Substitutions in an antibody Fv against protein S100

The starting design was an antibody Fv set against a helical surface of protein S100 and the tail that follows it. Nothing was assayed: all structures and effects on binding were predicted by a model.

Target sequence: MGSELENAMGALISVFHSYSGKEGDKYKLSKKELKDLLQNELGSFLETQKDTESVDKIMHELDENGDGEVDFQEFVVLVATLTVACNTFFWEDS

Starting design: VH: QVQLVQSGAEVKKPGSSVKVSCKASGGTSTYSVDSWVRQAPGQGLEYLGWIILTLSLPKYNEKFKGRVTITADKSTSTAYMELSSLRSEDTAVYYCARNKPRHNKYEPGGLYWGQGTMVTVSS VL: DVVMTQSPLSLPVTLGQPASISCRSSQSVPPNNSLTGLYWFQQRPGQSPRRLIYKISNRSSGVPDRFSGSGSGTDFTLKISRVEAEDVGVYYCMQQYMGLGTFGQGTKLEIK

The predicted pose of the binder on its target:
């Protein structure tokens, strides 16, 4: 039995691997795998269903080592960035 | 400190487009969201959409989807809102608003607003 | 399609007296959903809007403690314990889900 935070961490890991494990390097997301993940898991939040241009922009911003794929660390940075954006109205430093 | 300066007032013909800029000074907004809200004369506030500046990822109010485009240039900390196929009912003051992320307890974050840009659509 | 309904739309108040503004959402705001929030904004005459309350009951920085927010489910309230002249303006509630907001119609507060 995990806490809510531990369960959220597990869900995050599971989602990444369910897409990275489909083809190619099973430890990284290809452009196609990233697109599928974004459309299926974050589609209502991100406007990625229109074309690959949005995926290219996300890939470019996340792919620090320039290998054309997204590893788990880079994926976590994406999720953290989106989480902070969602939290912009919830809290204010005091 | 973040100061948001919007581009100047515009008068447009029906069927044309307008592009309003919103530029920040005083910091880098790694996690900042730029939101766009409008207010027709004598009316309430209406949310148009937002963009995550660092990822250039917009999300739009469905009412305006297809007519509104929100973009960003993070190197200049400038966001743009473009509204196309203008109609007389698009006459409004257009505001940008941004969230400054917190850095520590001595540098509080906040929600900051631009001064507003009047867009008038008339024949 | 979230609809936010404010009541009253016009609120004349005597200086120093309390004021109360209601906001009703067509969709519930769950207390434990971090992706959904309820906010209050103030717009003084001739000025840009200003956030007063975030996440139902938390005051934004610089907002006097005479402002308070409360509510749950679909029903929310902004209260001003003692109205001052500077409180004249229009007040909006807003429900936000995953970054997109829907404003209520606004409540015009004026001194009678």
């Amino acid at each position: 039995m995990g806490s809510e935070l531990e369960n959220a961490m597990g869900a995050l890991i599971s989602v990444f691997h369910s897409y990275s494990g489909k083809e190619g390097d099973k430890y990284k997301l290809s452009k196609k795998e990233l697109k599928d993940l974004l459309q299926n898991e974050l589609g209502s939040f991100l406007e990625t269903q229109k074309d690959t241009e949005s995926v290219d922009k996300i890939m470019h911003e996340l792919d620090e080592n320039g290998d054309g794929e997204v590893d788990f660390q880079e994926f976590v940075v994406l999720v953290a960035t989106l989480t902070v954006a969602c939290n912009t109205f919830f809290w204010e430093d005091s | 400190q973040v100061q948001l300066v919007q581009s100047g007032a515009e008068v447009k013909k029906p069927g044309s487009s307008v592009k309003v800029s919103c530029k920040a000074s005083g910091g880098t907004s790694t996690y900042s969201v730029d939101s766009w809200v409008r207010q027709a004369p004598g009316q309430g506030l209406e949310y148009l959409g937002w963009i995550i500046l660092t990822l250039s990822l917009p999300k739009y109010n469905e009412k305006f989807k297809g007519r509104v485009t929100i973009t960003a240039d993070k190197s200049t900390s400038t966001a743009y809102m473009e509204l196309s196929s203008l109609r007389s009912e698009d006459t409004a003051v257009y505001y940008c608003a941004r969230n400054k992320p917190r850095h520590n307890k001595y540098e509080p974050g906040g929600l900051y607003w631009g001064q507003g840009t009047m867009v008038t659509v008339s024949s | 399609d979230v609809v936010m309904t404010q009541s009253p739309l016009s609120l004349p108040v005597t200086l120093g007296q309390p004021a109360s503004i209601s906001c009703r959402s067509s969709q519930s705001v769950p207390p434990n959903n971090s992706l959904t929030g309820l906010y209050w904004f103030q717009q003084r005459p001739g000025q840009s809007p200003r956030r007063l309350i975030y996440k139902i009951s938390n005051r934004s920085s610089g907002v006097p403690d005479r402002f308070s927010g409360s509510g749950s489910g679909t029903d929310f309230t902004l209260k001003i314990s003692r109205v001052e002249a500077e409180d004249v303006g229009v007040y909006y509630c807003m429900q936000q889900y995953m970054g997109l907001g829907t404003f209520g119609q606004g409540t015009k507060l004026e001194i009678k």

Binder residues are marked HC (heavy chain) or LC (light chain), and unmarked residues belong to the target. Numbering is sequential along each chain and follows no antibody scheme.

HC Y31, V33, I52, L55 and N99 lay along the target helix bearing T81, V84, A85 and T88. The light chain covered target F45 and the aromatic run of F89, F90 and W91. Around this largely nonpolar patch, salt bridges joined HC K74 to target E61, LC R51 to E92 and HC R102 to D93. This design was the first incumbent, the best so far, on which candidates were built.

The first candidate was LC L35I/Y54H. LC L35 rested on target C86, while the framework residue LC Y54 lay across F90, W91 and E92 and hydrogen-bonded to the E92 backbone. Against the incumbent, the pair likely tied on predicted binding. The isoleucine had no stable contact and the histidine kept only W91, though LC R51 now reached W91 too, perhaps compensating.

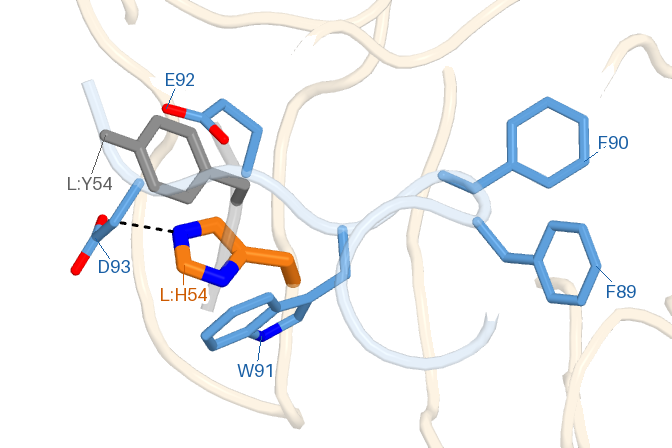
LC Y54H near target F89 to D93, with the old side chain gray, the new one orange and target residues blue. Here and below, any dashes link polar atoms that lie close in one sampled model; some don't hold up in repeat predictions, and the text doesn't count them.

HC N104S with LC L100N changed two loop residues that had no lasting contact with the target. Following these substitutions, computed binding was essentially unaltered. Neither replacement engaged the target. The hydrogen bonds from LC S60 and LC S61 to E92 disappeared, suggesting that they contributed little.

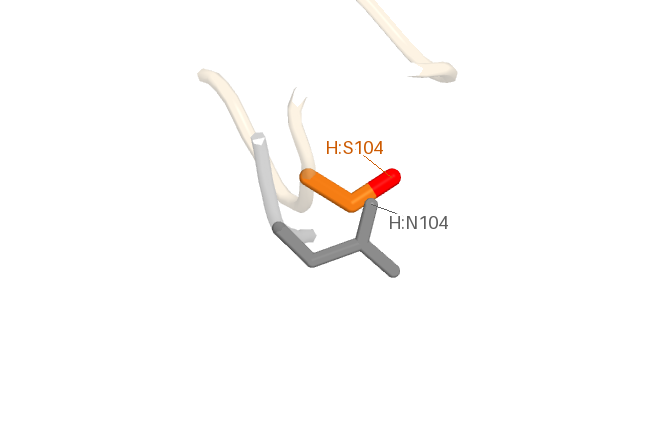
HC N104S, with no target residue near enough to draw.

HC T54A shortened a CDR-H2 residue that grazed target E61 and T81. Under this variant, the modelled interaction was unaffected. Alanine still brushed E61, and the threonine hydroxyl appeared dispensable.

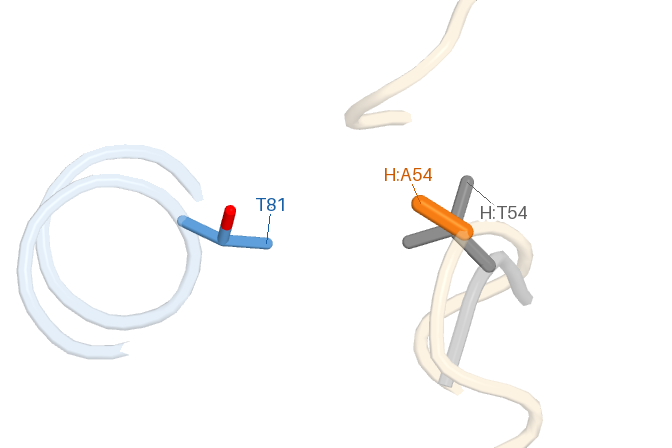
HC T54A beside target T81.

LC Q96A removed a CDR-L3 amide side chain that lay against target F89. In the computational screen, it was predicted to leave binding unchanged. Alanine scarcely reached F89, a loss possibly offset by a new salt bridge from HC K59 to E47 and contact between LC M98 and C86.

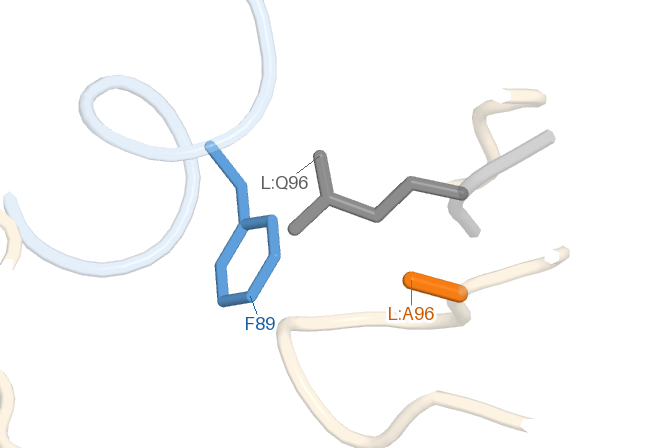
LC Q96A beside target F89.

LC Y54I put a branched aliphatic group in place of the ring spanning target F90, W91 and E92. It seemed to leave predicted affinity where it was. Isoleucine touched only E92, so the wider coverage of tyrosine was apparently not essential here.

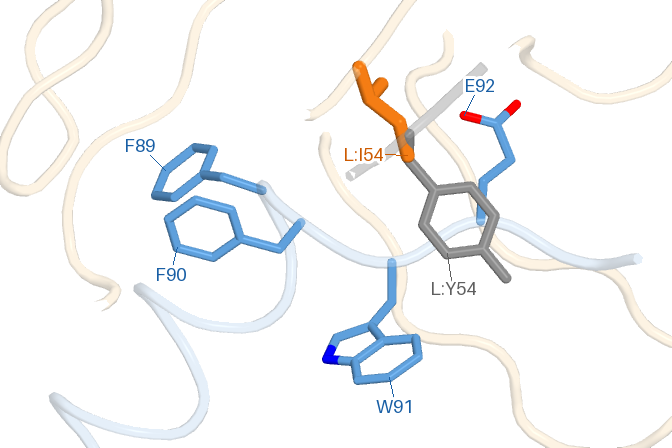
LC Y54I with target F89, F90, W91 and E92.

LC L35Q/S60N placed amides where leucine had met target C86 and serine had hydrogen-bonded to E92. The target was expected to be bound about as well as by the incumbent. Glutamine only skimmed F90, and asparagine leaned on E92 without the hydrogen bond. Neither original contact looked critical.

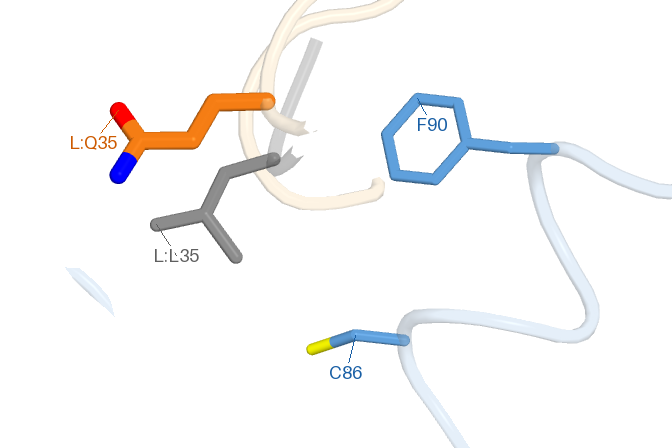
LC L35Q with target C86 and F90.

HC R102K exchanged the CDR-H3 arginine that formed a salt bridge with target D93. In the model, it likely tied with the incumbent on binding. Lysine stayed against D93 without the bridge, which may have been worth little, as is common for ion pairs open to water.

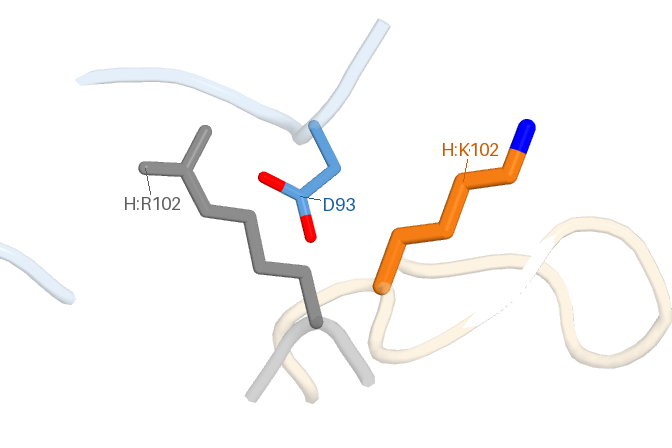
HC R102K beside target D93, with the old binder laid onto the new pose.

HC N99V made the CDR-H3 residue touching target T88 nonpolar. Following the substitution, predicted binding was unaltered. Valine kept the same partner, suggesting that this contact did not depend on the amide.

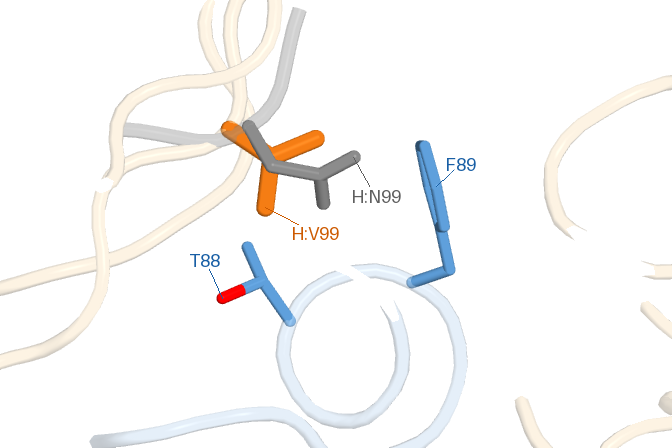
HC N99V with target T88 and F89.

HC I52Y introduced an aromatic ring where isoleucine sat on target A85. Under this variant, interaction with the target was predicted to be disfavoured. The complex could not be modelled reliably, so no contacts explain the result. Tyrosine may simply have been too large to fit against the helix.

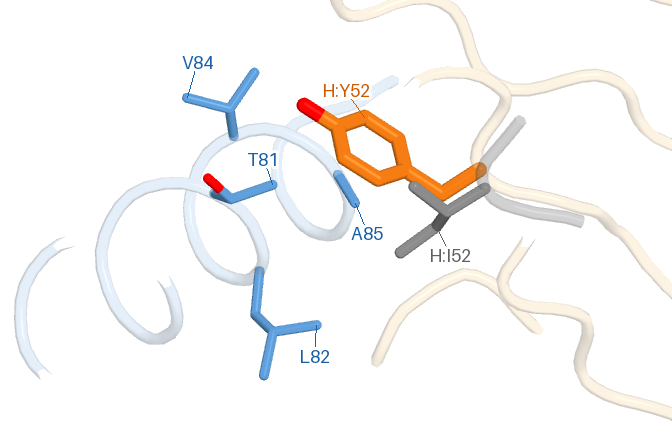
HC I52Y with target T81, L82, V84 and A85.

LC S60A/M98L altered the serine bonded to target E92 and the methionine resting on F45. The screen predicted no real change in binding. Alanine was left with a glancing contact to E92, while leucine covered S44 as well as F45. Small losses and gains may have cancelled.

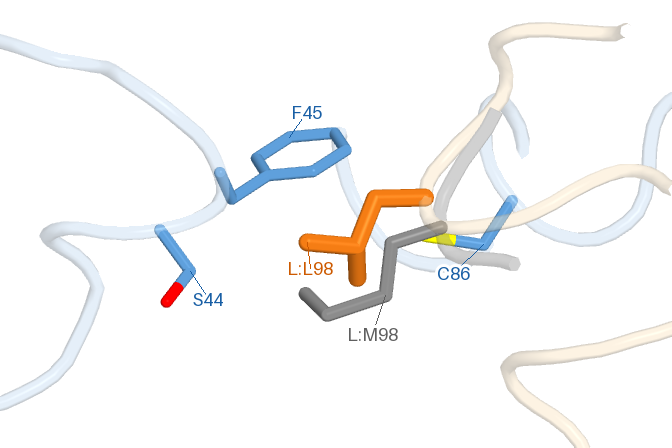
LC M98L with target S44, F45 and C86.

LC T36G/Y39F changed a threonine at the fringe of target F90 and a tyrosine against F89. The pair appeared to leave computed affinity where it was. Glycine remained peripheral, phenylalanine met F90 instead of F89, and LC R51 hydrogen-bonded to the F89 backbone. This looked like an even exchange around the target's rings.

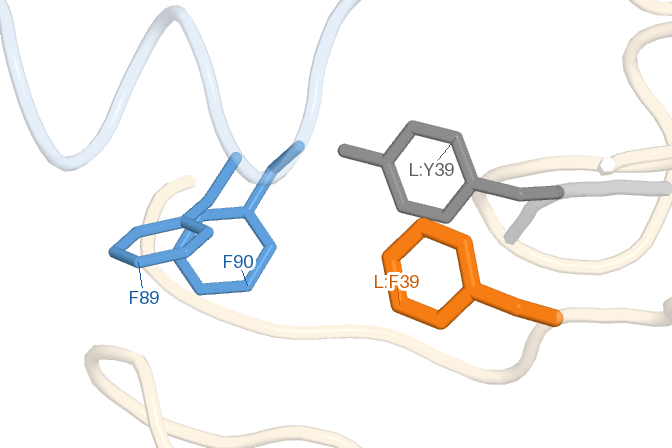
LC Y39F with target F89 and F90.

HC T54A/N99H, still on the starting design, changed the threonine grazing target E61 and T81 and the asparagine on T88. Following these substitutions, the target was predicted to be bound better than by the incumbent, and both were carried forward. Histidine touched F89 as well as T88, and HC L55 gained L78, although LC Y39 left F89. Because HC T54A alone had tied, histidine was the likely source of the gain. Its ring plausibly spanned a gap that asparagine and valine could not.

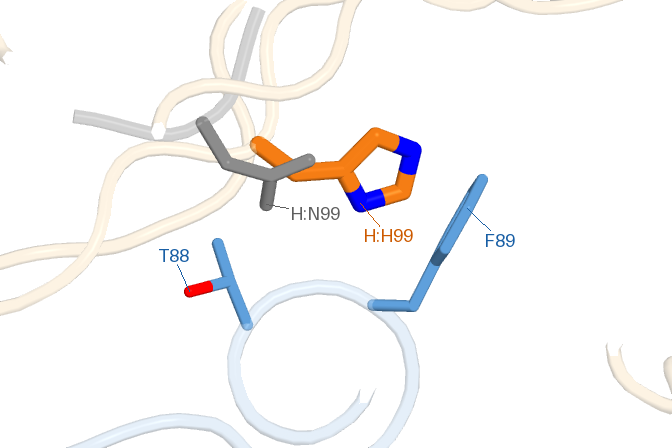
HC N99H with target T88 and F89.

LC S60V/Y97S replaced the serine bonded to target E92 and a tyrosine loosely adjoining S44 and F90. Against the new incumbent, it likely tied on modelled binding. Valine only brushed S94, and serine brushed F89 and F90, suggesting that neither original side chain bore much load.

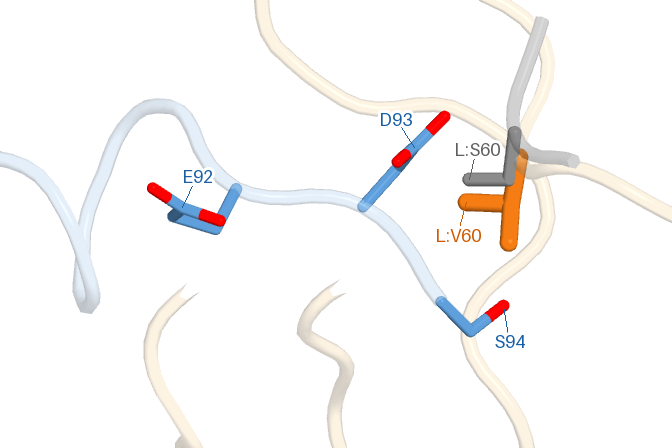
LC S60V with target E92, D93 and S94.

LC Y39V/M98I changed the tyrosine, which by now lay on target F90 and hydrogen-bonded to its backbone, and the methionine on F45. Following the pair, predicted binding was enhanced, and this candidate became the incumbent. Valine made no persistent contact, and isoleucine covered S44 and F45. Along the tail, HC P108 met S94 and HC G109 formed a backbone hydrogen bond with D93, while HC R102 lost one. Removing the ring may have let the tail settle differently, but neither substitution was tested alone.

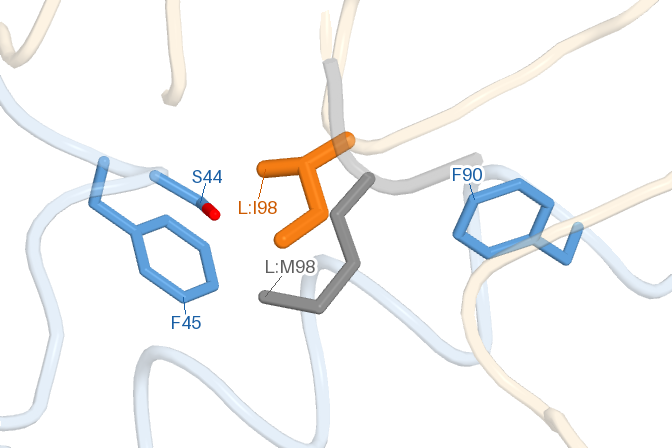
LC M98I with target S44, F45 and F90.

LC Q96A was tried on this background, where the glutamine contacted target F89 and F90. Under this variant, the computed interaction was favoured, and the alanine was kept. It held both rings despite its size, while HC W50 regained contact with F89 and HC K59 settled against S44. The same substitution had tied earlier, so a small side chain probably allowed a closer fit only after other positions had changed.

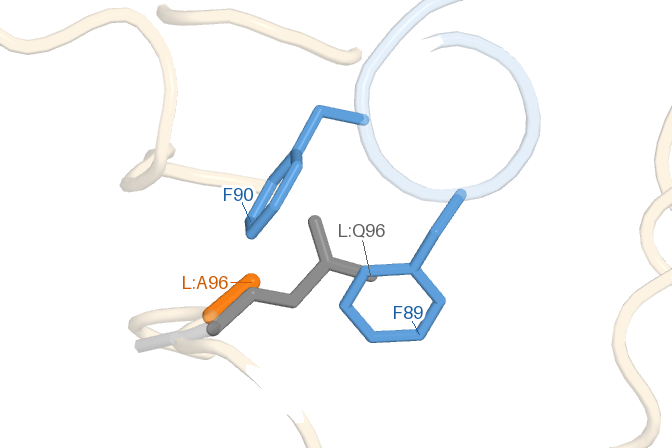
LC Q96A with target F89 and F90.

LC Y54A/I98V trimmed the tyrosine on target W91 and E92 and the isoleucine that now reached S44, F45, C86 and F90. In the screen, the pair was predicted to weaken binding greatly. Alanine touched only F90, valine touched F45 and F89, and the heavy chain lost contacts from HC I52 to F45 and HC Y60 to E47. Reduced nonpolar bulk was a plausible cause, though the two sites could not be separated.

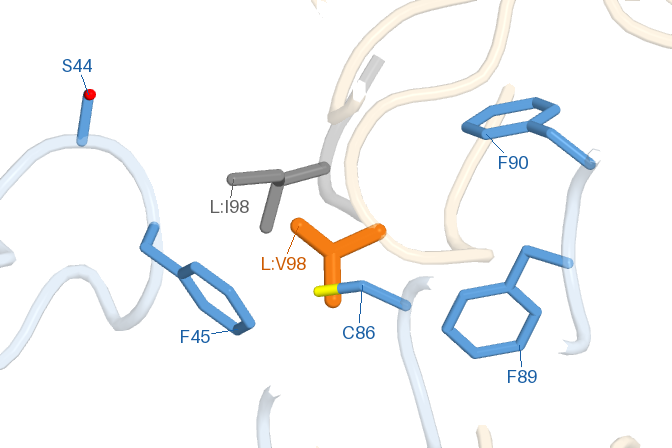
LC I98V with target S44, F45, C86, F89 and F90.

HC R102V with LC Y97G replaced an arginine that lay on target D93 and hydrogen-bonded to the S94 backbone, and a tyrosine skimming F89 and F90. This seemed to leave predicted affinity far lower. Valine kept D93 but lost the hydrogen bond, glycine stayed marginal, and HC W50 and HC K59 let go of F89 and S44, respectively. Lysine and serine had been tolerated at these sites in earlier designs, so the cause may have been lost positive charge, a glycine-loosened CDR-L3, or both.

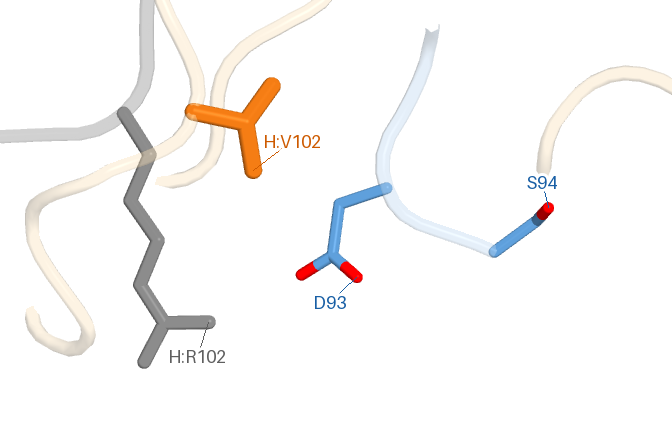
HC R102V with target D93 and S94.

The best design overall carried HC T54A/N99H and LC Y39V/Q96A/M98I. Its predicted binding ranked far above that of the start, with moderate confidence in the modelled interface.

Final design: VH: QVQLVQSGAEVKKPGSSVKVSCKASGGTSTYSVDSWVRQAPGQGLEYLGWIILALSLPKYNEKFKGRVTITADKSTSTAYMELSSLRSEDTAVYYCARHKPRHNKYEPGGLYWGQGTMVTVSS VL: DVVMTQSPLSLPVTLGQPASISCRSSQSVPPNNSLTGLVWFQQRPGQSPRRLIYKISNRSSGVPDRFSGSGSGTDFTLKISRVEAEDVGVYYCMQAYIGLGTFGQGTKLEIK

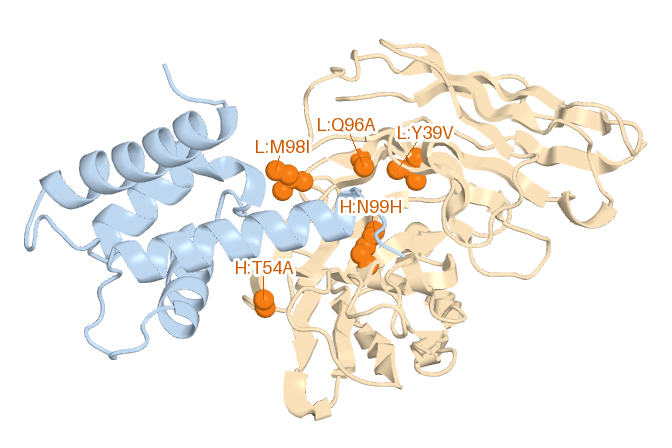
The whole final complex, with the target pale blue, the binder pale orange and side chains that differ from the start as orange spheres.

For this target, the predictions favoured close, mostly nonpolar packing around F45 and the stretch from A85 to W91. That meant histidine at HC 99 to span T88 and F89, and isoleucine at LC 98 together with valine at LC 39. With those in place, alanine was preferred at LC 96, against F89 and F90. The best design also kept HC I52 on A85, LC Y54 on W91, and positive side chains at HC 74, LC 51 and HC 102 facing E61, E92 and D93. HC 54, LC 35 and LC 60 tolerated the changes tried. The predictions argued against tyrosine at HC 52, against shrinking LC 54 and LC 98 together, and against removing the charge at HC 102 while placing glycine at LC 97.